The target was a DUF2188 domain-containing protein from Phenylobacterium: MSALIHFIVARSRHGWAVNVEADLLSEHADVREAREEAAMLAEATKRAGYASRFVDLSCEPPRDVEA

The starting binder was a nanobody, numbered here sequentially along its chain: QVQLVESGGSLVQPGGSLRLSCAASGRTRSVLTMGWFRQAPGKEREFVAAIILPLGRTNYADSAKGRFTLSRDNTKNTVYLQMNSLKPDDTAVYYCAAAKEVREEIPPSEVDYWGQGTQVTVSS

Structure prediction before any mutation:
């Protein structure tokens, strides 16, 4: 395993974003849906043999730049 | 619950190029890997290429490396297979495949959704 892959939940302009590293994957109106998706993606990625983590930044200030 | 529709199959001359498209519709959020298989007459369906959608990582069969490029459209659930330097041996029905798991190479038994196929014929 070379690099740790982060699936990140953060507040966005339109709700709650799920990102992989810096790339936006999806946005959700409900933070629970964002957390569920990010956790599922991290687990599916781990099952494939990658080092992967879910990172929950939903209590941080909104990230206002391109994901 | 996911439908896959291929397009772009055609008759081309050796050395030519084609671009295949696969559009996914329905409950596509569960799809984590998309790719292409092909089946020539009298042969088993074989893996060609796959992309892990959340990671953007591609993997190619040896027969495709250097000649085929798999990409995707981030605004649509569409993947593309750019096929260059085509040879008669590339003649086959090409099938789009989707899996609910992250896979670098999708075993045929783990494909969750298949498209109908599009015919590619490489012939003088």

The site on the target combined a helical stretch from Glu37 to Ala48, neighbouring strands bearing residues such as Ile5, Phe7 and Leu25, and Tyr50 in a loop. At the outset, the binder's Leu32 in CDR1 lay against the target's Met40. In CDR2, Pro54 touched Leu41, Leu55 touched Ile5, and Ile52, Leu55 and Arg57 gathered around Tyr50. In CDR3, Glu101 formed a salt bridge with Arg47, Val102 rested on Ala44 and Ala48, and Glu104 hydrogen-bonded to Tyr50. All the structures and outcomes here were computed, so they are predictions of binding, not measurements.

We begin with a variant that put histidine in place of the binder's Arg29, tyrosine in place of Glu101, methionine in place of Val102 and tryptophan in place of Glu104. It was predicted to be strongly affinity-reducing, and could not be placed reliably on the target. Removing the acids that engaged the target's Arg47 and Tyr50 may have contributed.

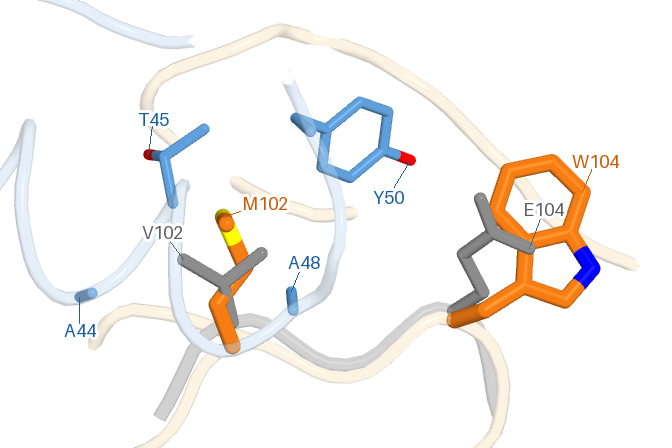
Methionine in place of Val102 and tryptophan in place of Glu104, overlaid on the earlier pose near Ala44, Ala48 and Tyr50, with old side chains gray, new ones orange and target residues blue. Only one of the repeated predictions is pictured each time, with dashes for its possible hydrogen bonds; only those that persist from model to model count as bonds in the text.

Next came tryptophan in place of Pro54, leucine in place of both Arg57 and Glu104, and phenylalanine in place of Val102. Predicted engagement fell far below that of the starting design, with no dependable pose. The binder had given up polar groups beside the target's Tyr50 and added rings that perhaps crowded the helix.

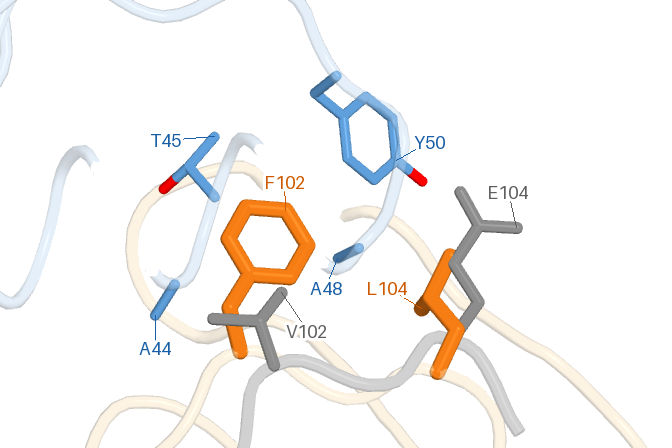
Phenylalanine in place of Val102 and leucine in place of Glu104, near Ala44, Ala48 and Tyr50.

A variant with isoleucine in place of Leu32 and aspartate in place of Glu104 was expected to lose affinity. Both changes were conservative, one reshaping the side chain against the target's Met40 and the other shortening the acid at Tyr50. The binding mode became uncertain, leaving either change a possible cause.

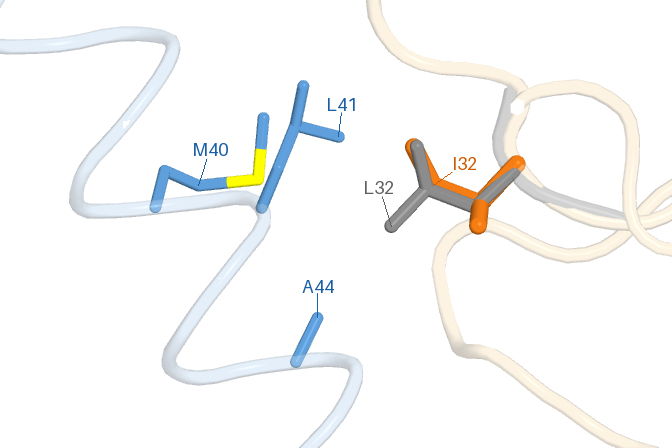
Isoleucine in place of Leu32, overlaid on the earlier pose beside Met40, Leu41 and Ala44.

With leucine in place of Ile52, isoleucine in place of Leu55, threonine in place of Val102 and tyrosine in place of Glu104, the binder was predicted to underperform the starting design. No clear pose emerged. Even isomer swaps move a side chain's branch point, which may have spoiled the fit around the target's Tyr50.

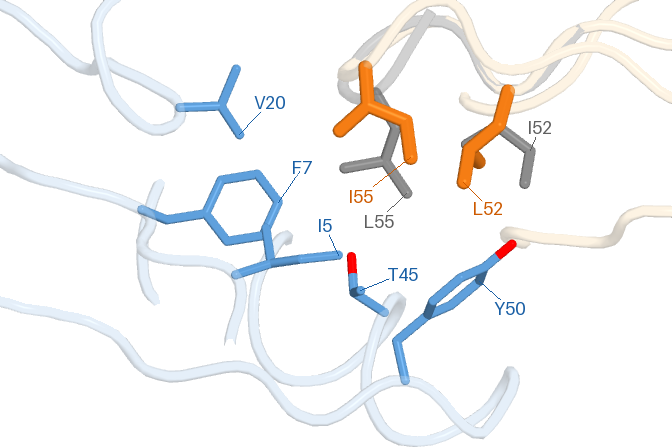
Leucine in place of Ile52 and isoleucine in place of Leu55, overlaid on the earlier pose near Ile5 and Tyr50.

Then came arginine in place of both Leu32 and Leu55, valine in place of Ile52 and glutamine in place of Arg57. Of this variant and the starting design, the better predicted binder was the starting design, by far. The variant's position was unresolved, plausibly because charges now faced the target's nonpolar Met40 and Ile5.

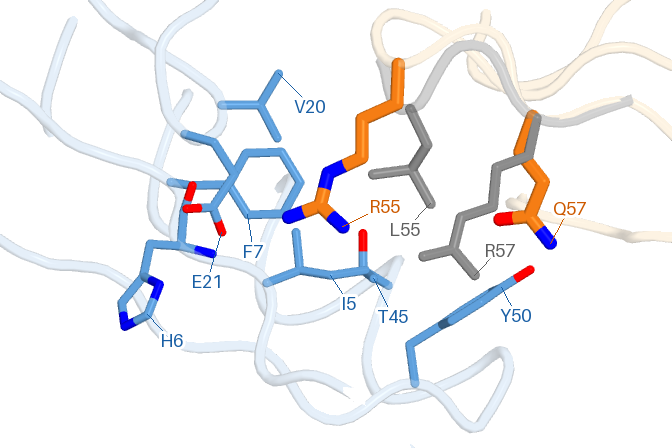
Arginine in place of Leu55 and glutamine in place of Arg57, overlaid on the earlier pose near Ile5, Phe7 and Tyr50.

As a result of serine in place of Pro54, predicted affinity was gained. Proline had touched the target's Leu41, whereas serine met Phe7 and Leu25, and the binder's Arg57 acquired a hydrogen bond to Tyr50. Releasing proline's backbone constraint may have let CDR2 settle against the strands. This became the best design so far.

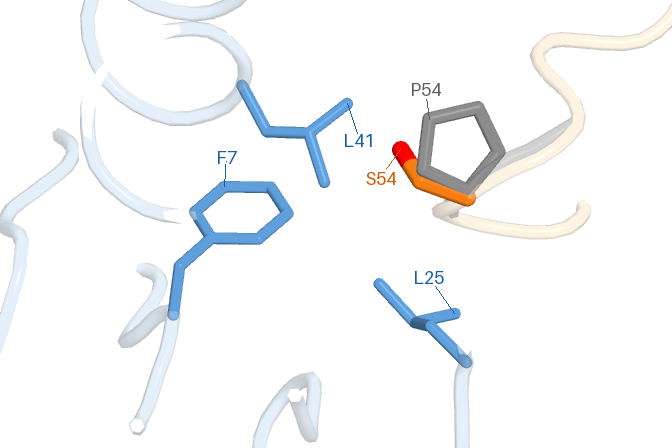
Serine in place of Pro54, with Phe7, Leu25 and Leu41.

On that background came threonine in place of Arg29, aspartate in place of Ser54, isoleucine in place of Leu55 and leucine in place of Arg57. The prediction classed this as strongly affinity-reducing and offered no trustworthy pose. A charge beside the target's Phe7 and Leu25 could have been costly, though it was not tested alone.

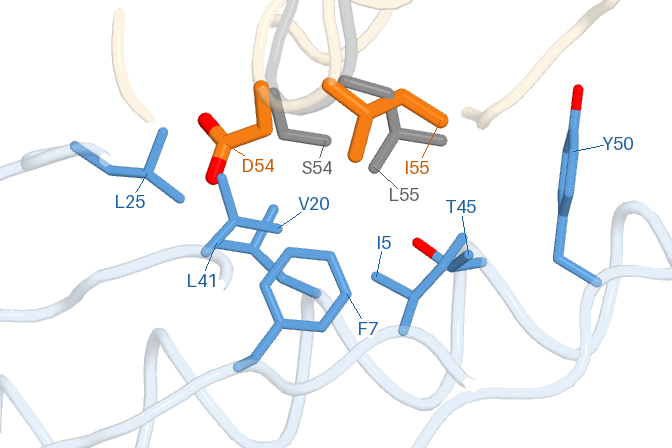
Aspartate in place of Ser54 and isoleucine in place of Leu55, overlaid on the earlier pose near Ile5, Phe7 and Leu25.

Tyrosine in place of Arg29, by itself, sharply reduced modelled engagement. The arginine had lain against the target's Glu37, and without it the binder could not be confidently positioned. A long, positive side chain probably suited that acidic neighbour better than a ring.

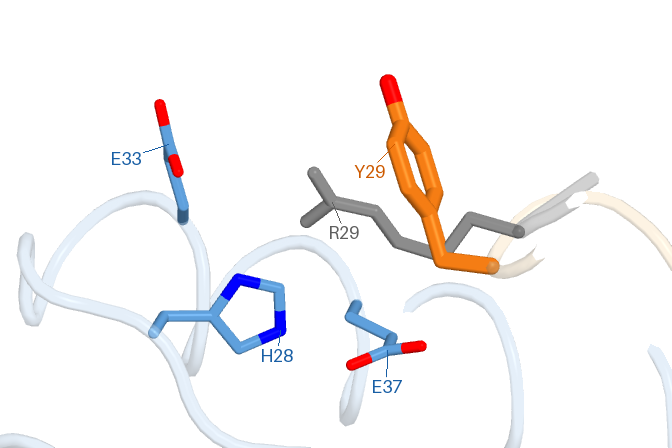
Tyrosine in place of Arg29, near His28, Glu33 and Glu37.

A variant with isoleucine in place of Leu32 and alanine in place of Val102 was expected to lose much of its affinity. Its placement was doubtful. Alanine offered less surface to the target's Ala44 and Ala48, but isoleucine at 32 had appeared in an earlier setback and was also suspect.

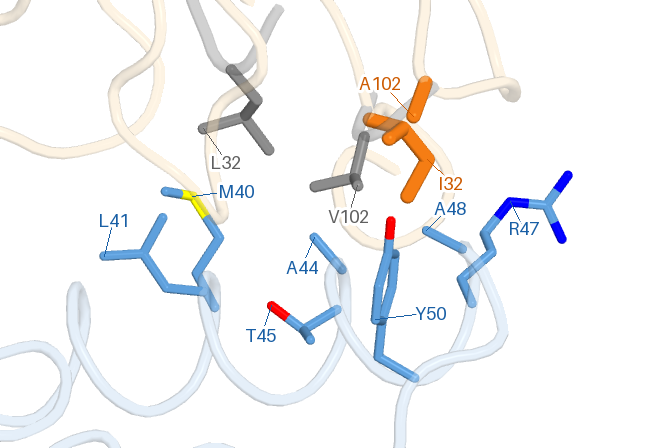
Isoleucine in place of Leu32 and alanine in place of Val102, near Met40, Ala44 and Ala48.

With lysine in place of Arg29 and threonine in place of Arg57, the binder was predicted to trail the best design so far badly, again without a settled pose. Keeping a positive charge near the target's Glu37 was not enough here, although threonine may also have been too short to reach Tyr50.

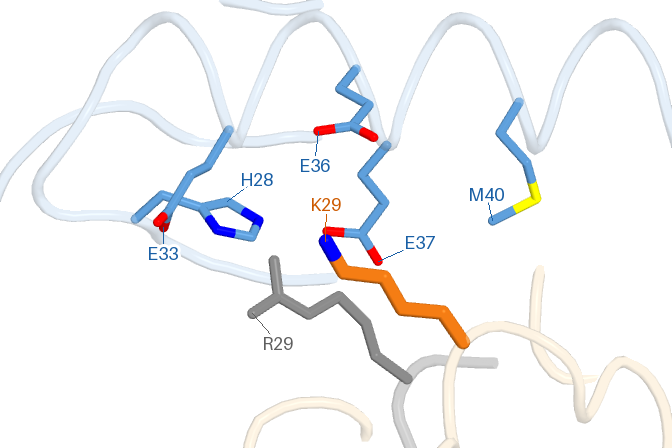
Lysine in place of Arg29, near His28, Glu33 and Glu37.

Between the best design so far and a variant with alanine in place of Ser54 and methionine in place of Glu104, the prediction heavily favored the former. The variant had no convincing pose. Alanine removed only a hydroxyl, while methionine removed the acid bonded to the target's Tyr50, perhaps the greater loss.

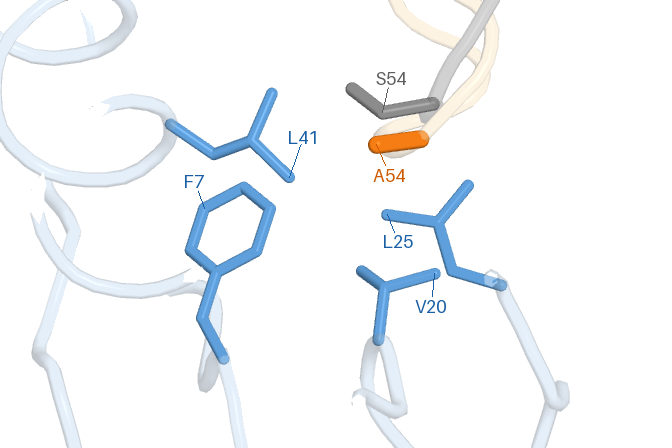
Alanine in place of Ser54, with Phe7, Val20, Leu25 and Leu41.

With histidine in place of Ser54 and isoleucine in place of Arg57, computed affinity rose. Histidine kept the contacts with the target's Phe7 and Leu25, reached Leu41 and hydrogen-bonded to Thr45. Isoleucine still touched Tyr50 but lacked arginine's hydrogen bond, and the binder's Leu55 slipped off that ring. The new contacts suggested that histidine drove the gain, though it was not isolated. Both changes were carried forward.

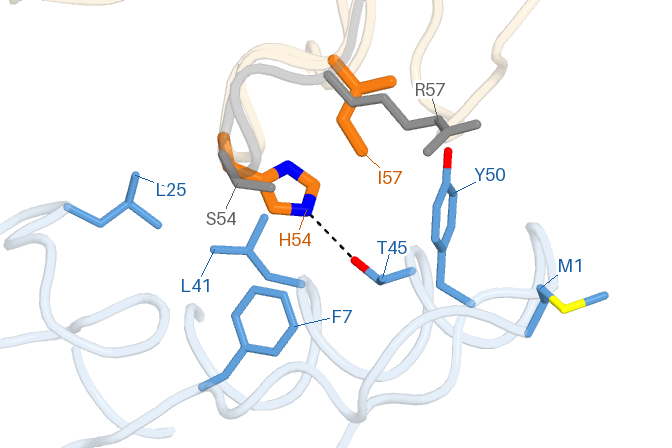
Histidine in place of Ser54 and isoleucine in place of Arg57, with Phe7, Leu25, Leu41, Thr45 and Tyr50.

Isoleucine in place of Val102 was predicted to be strongly affinity-reducing. It retained valine's contacts with the target's Ala44 and Ala48 and added Thr45, so the contacts did not explain the drop. Possibly there was little room for extra bulk against the helix.

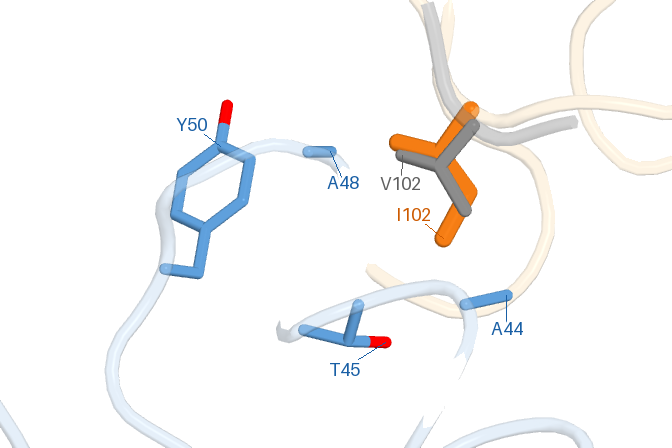
Isoleucine in place of Val102, with Ala44, Thr45, Ala48 and Tyr50.

Then came lysine in place of both Gly56 and Ile57, aspartate in place of Glu104 and arginine in place of Pro107. Predicted engagement improved over the best design so far. Where glycine had made no lasting contact, Lys56 formed a salt bridge with the target's Asp23. Lys57 restored a hydrogen bond to Tyr50, and Asp104 kept its predecessor's bond while also lying against that ring. The binder's Leu55 returned to Tyr50, its Lys76 left the target's Leu25, and position 107 stayed out of steady contact. All four changes were kept, with no way to divide the credit.

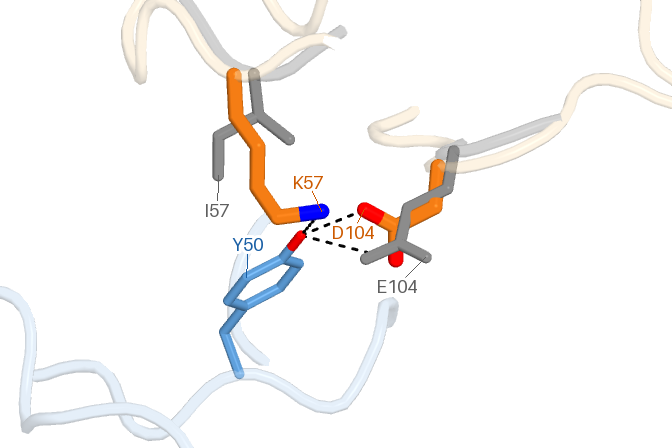
Lysine in place of Ile57 and aspartate in place of Glu104, beside Tyr50.

A variant with proline in place of Leu32, asparagine in place of Leu55, arginine in place of Lys56 and tyrosine in place of Asp104 was expected to lose a great deal of affinity. It could not be docked with confidence. Arginine preserved the charge near the target's Asp23, so the likelier costs were the lost acid and the leucines that had covered Met40, Leu41, Ile5 and Tyr50.

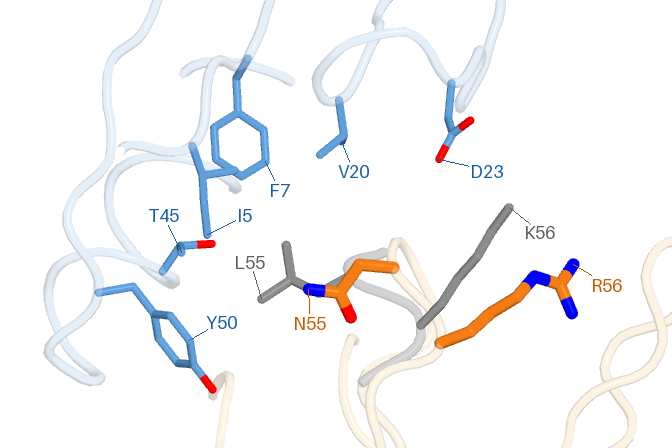
Asparagine in place of Leu55 and arginine in place of Lys56, overlaid on the earlier pose near Ile5, Asp23 and Tyr50.

With isoleucine in place of His54 and tyrosine in place of Arg103, the binder was predicted to fall far short of the best design so far. Isoleucine still touched the target's Phe7, Leu25 and Leu41, but lost Val20 and the hydrogen bond to Thr45, while the binder's Leu32 came off Met40. Neither residue at 103 made steady contact, which pointed toward histidine's removal as the cause.

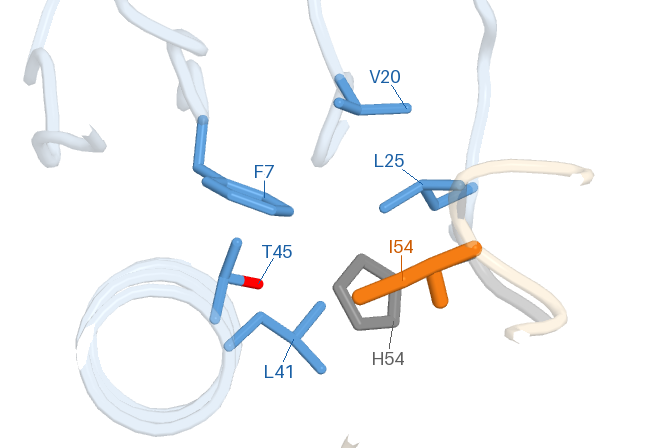
Isoleucine in place of His54, with Phe7, Val20, Leu25, Leu41 and Thr45.

Set against a variant with tryptophan in place of Leu55, the best design so far was much the better predicted binder. Leucine had fitted against the target's Ile5 and Tyr50, whereas tryptophan gave no reliable pose, probably because its ring system was too large.

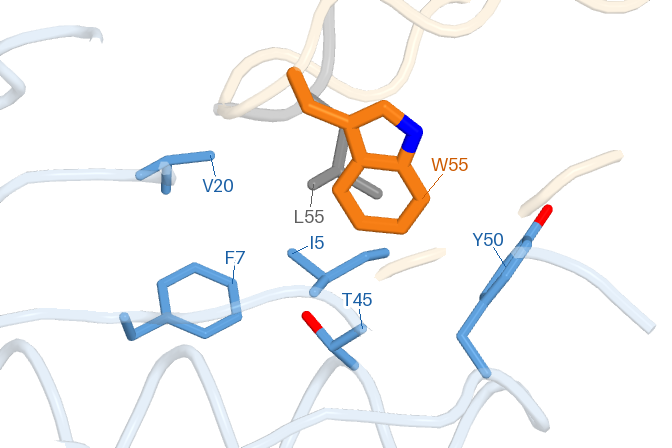
Tryptophan in place of Leu55, with Ile5, Phe7, Val20, Thr45 and Tyr50.

The best design overall therefore carried His54, Lys56, Lys57, Asp104 and Arg107. It was predicted to bind far better than the starting nanobody, although its modelled interface was only moderately confident.

Its sequence was: QVQLVESGGSLVQPGGSLRLSCAASGRTRSVLTMGWFRQAPGKEREFVAAIILHLKKTNYADSAKGRFTLSRDNTKNTVYLQMNSLKPDDTAVYYCAAAKEVRDEIRPSEVDYWGQGTQVTVSS

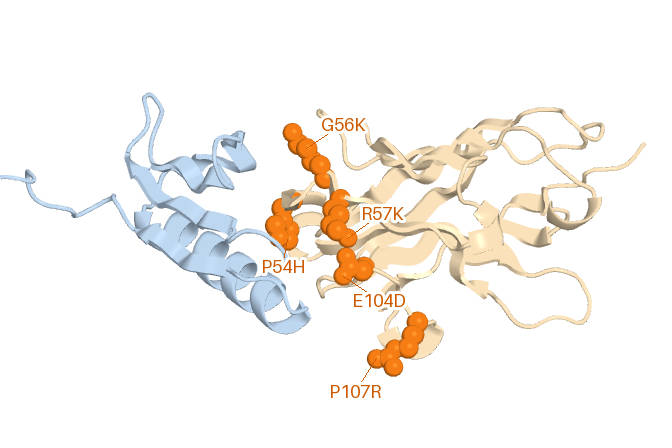
The whole final complex, with the target pale blue, the binder pale orange and side chains that differ from the start as orange spheres.

So what did this target want from a binder? The predictions favored closely fitted aliphatic side chains: Leu32 against the target's Met40 and Leu41, Ile52 and Leu55 around Tyr50 and Ile5, and Val102 on the helix near Ala44 and Ala48. At position 54 they favored histidine, which could both nestle among Phe7, Val20, Leu25 and Leu41 and hydrogen-bond to Thr45. Around that core, the preferred design had Lys57 and an acid at 104 bonded to Tyr50, with Lys56 opposite Asp23 and Glu101 opposite Arg47, and it kept Arg29.

The clearest things to avoid, each predicted to be costly on its own, were tyrosine at 29, tryptophan at 55 and isoleucine at 102. Variants that removed the acid at 104 or put polar residues at 55 also fared poorly in the predictions, though always alongside other changes.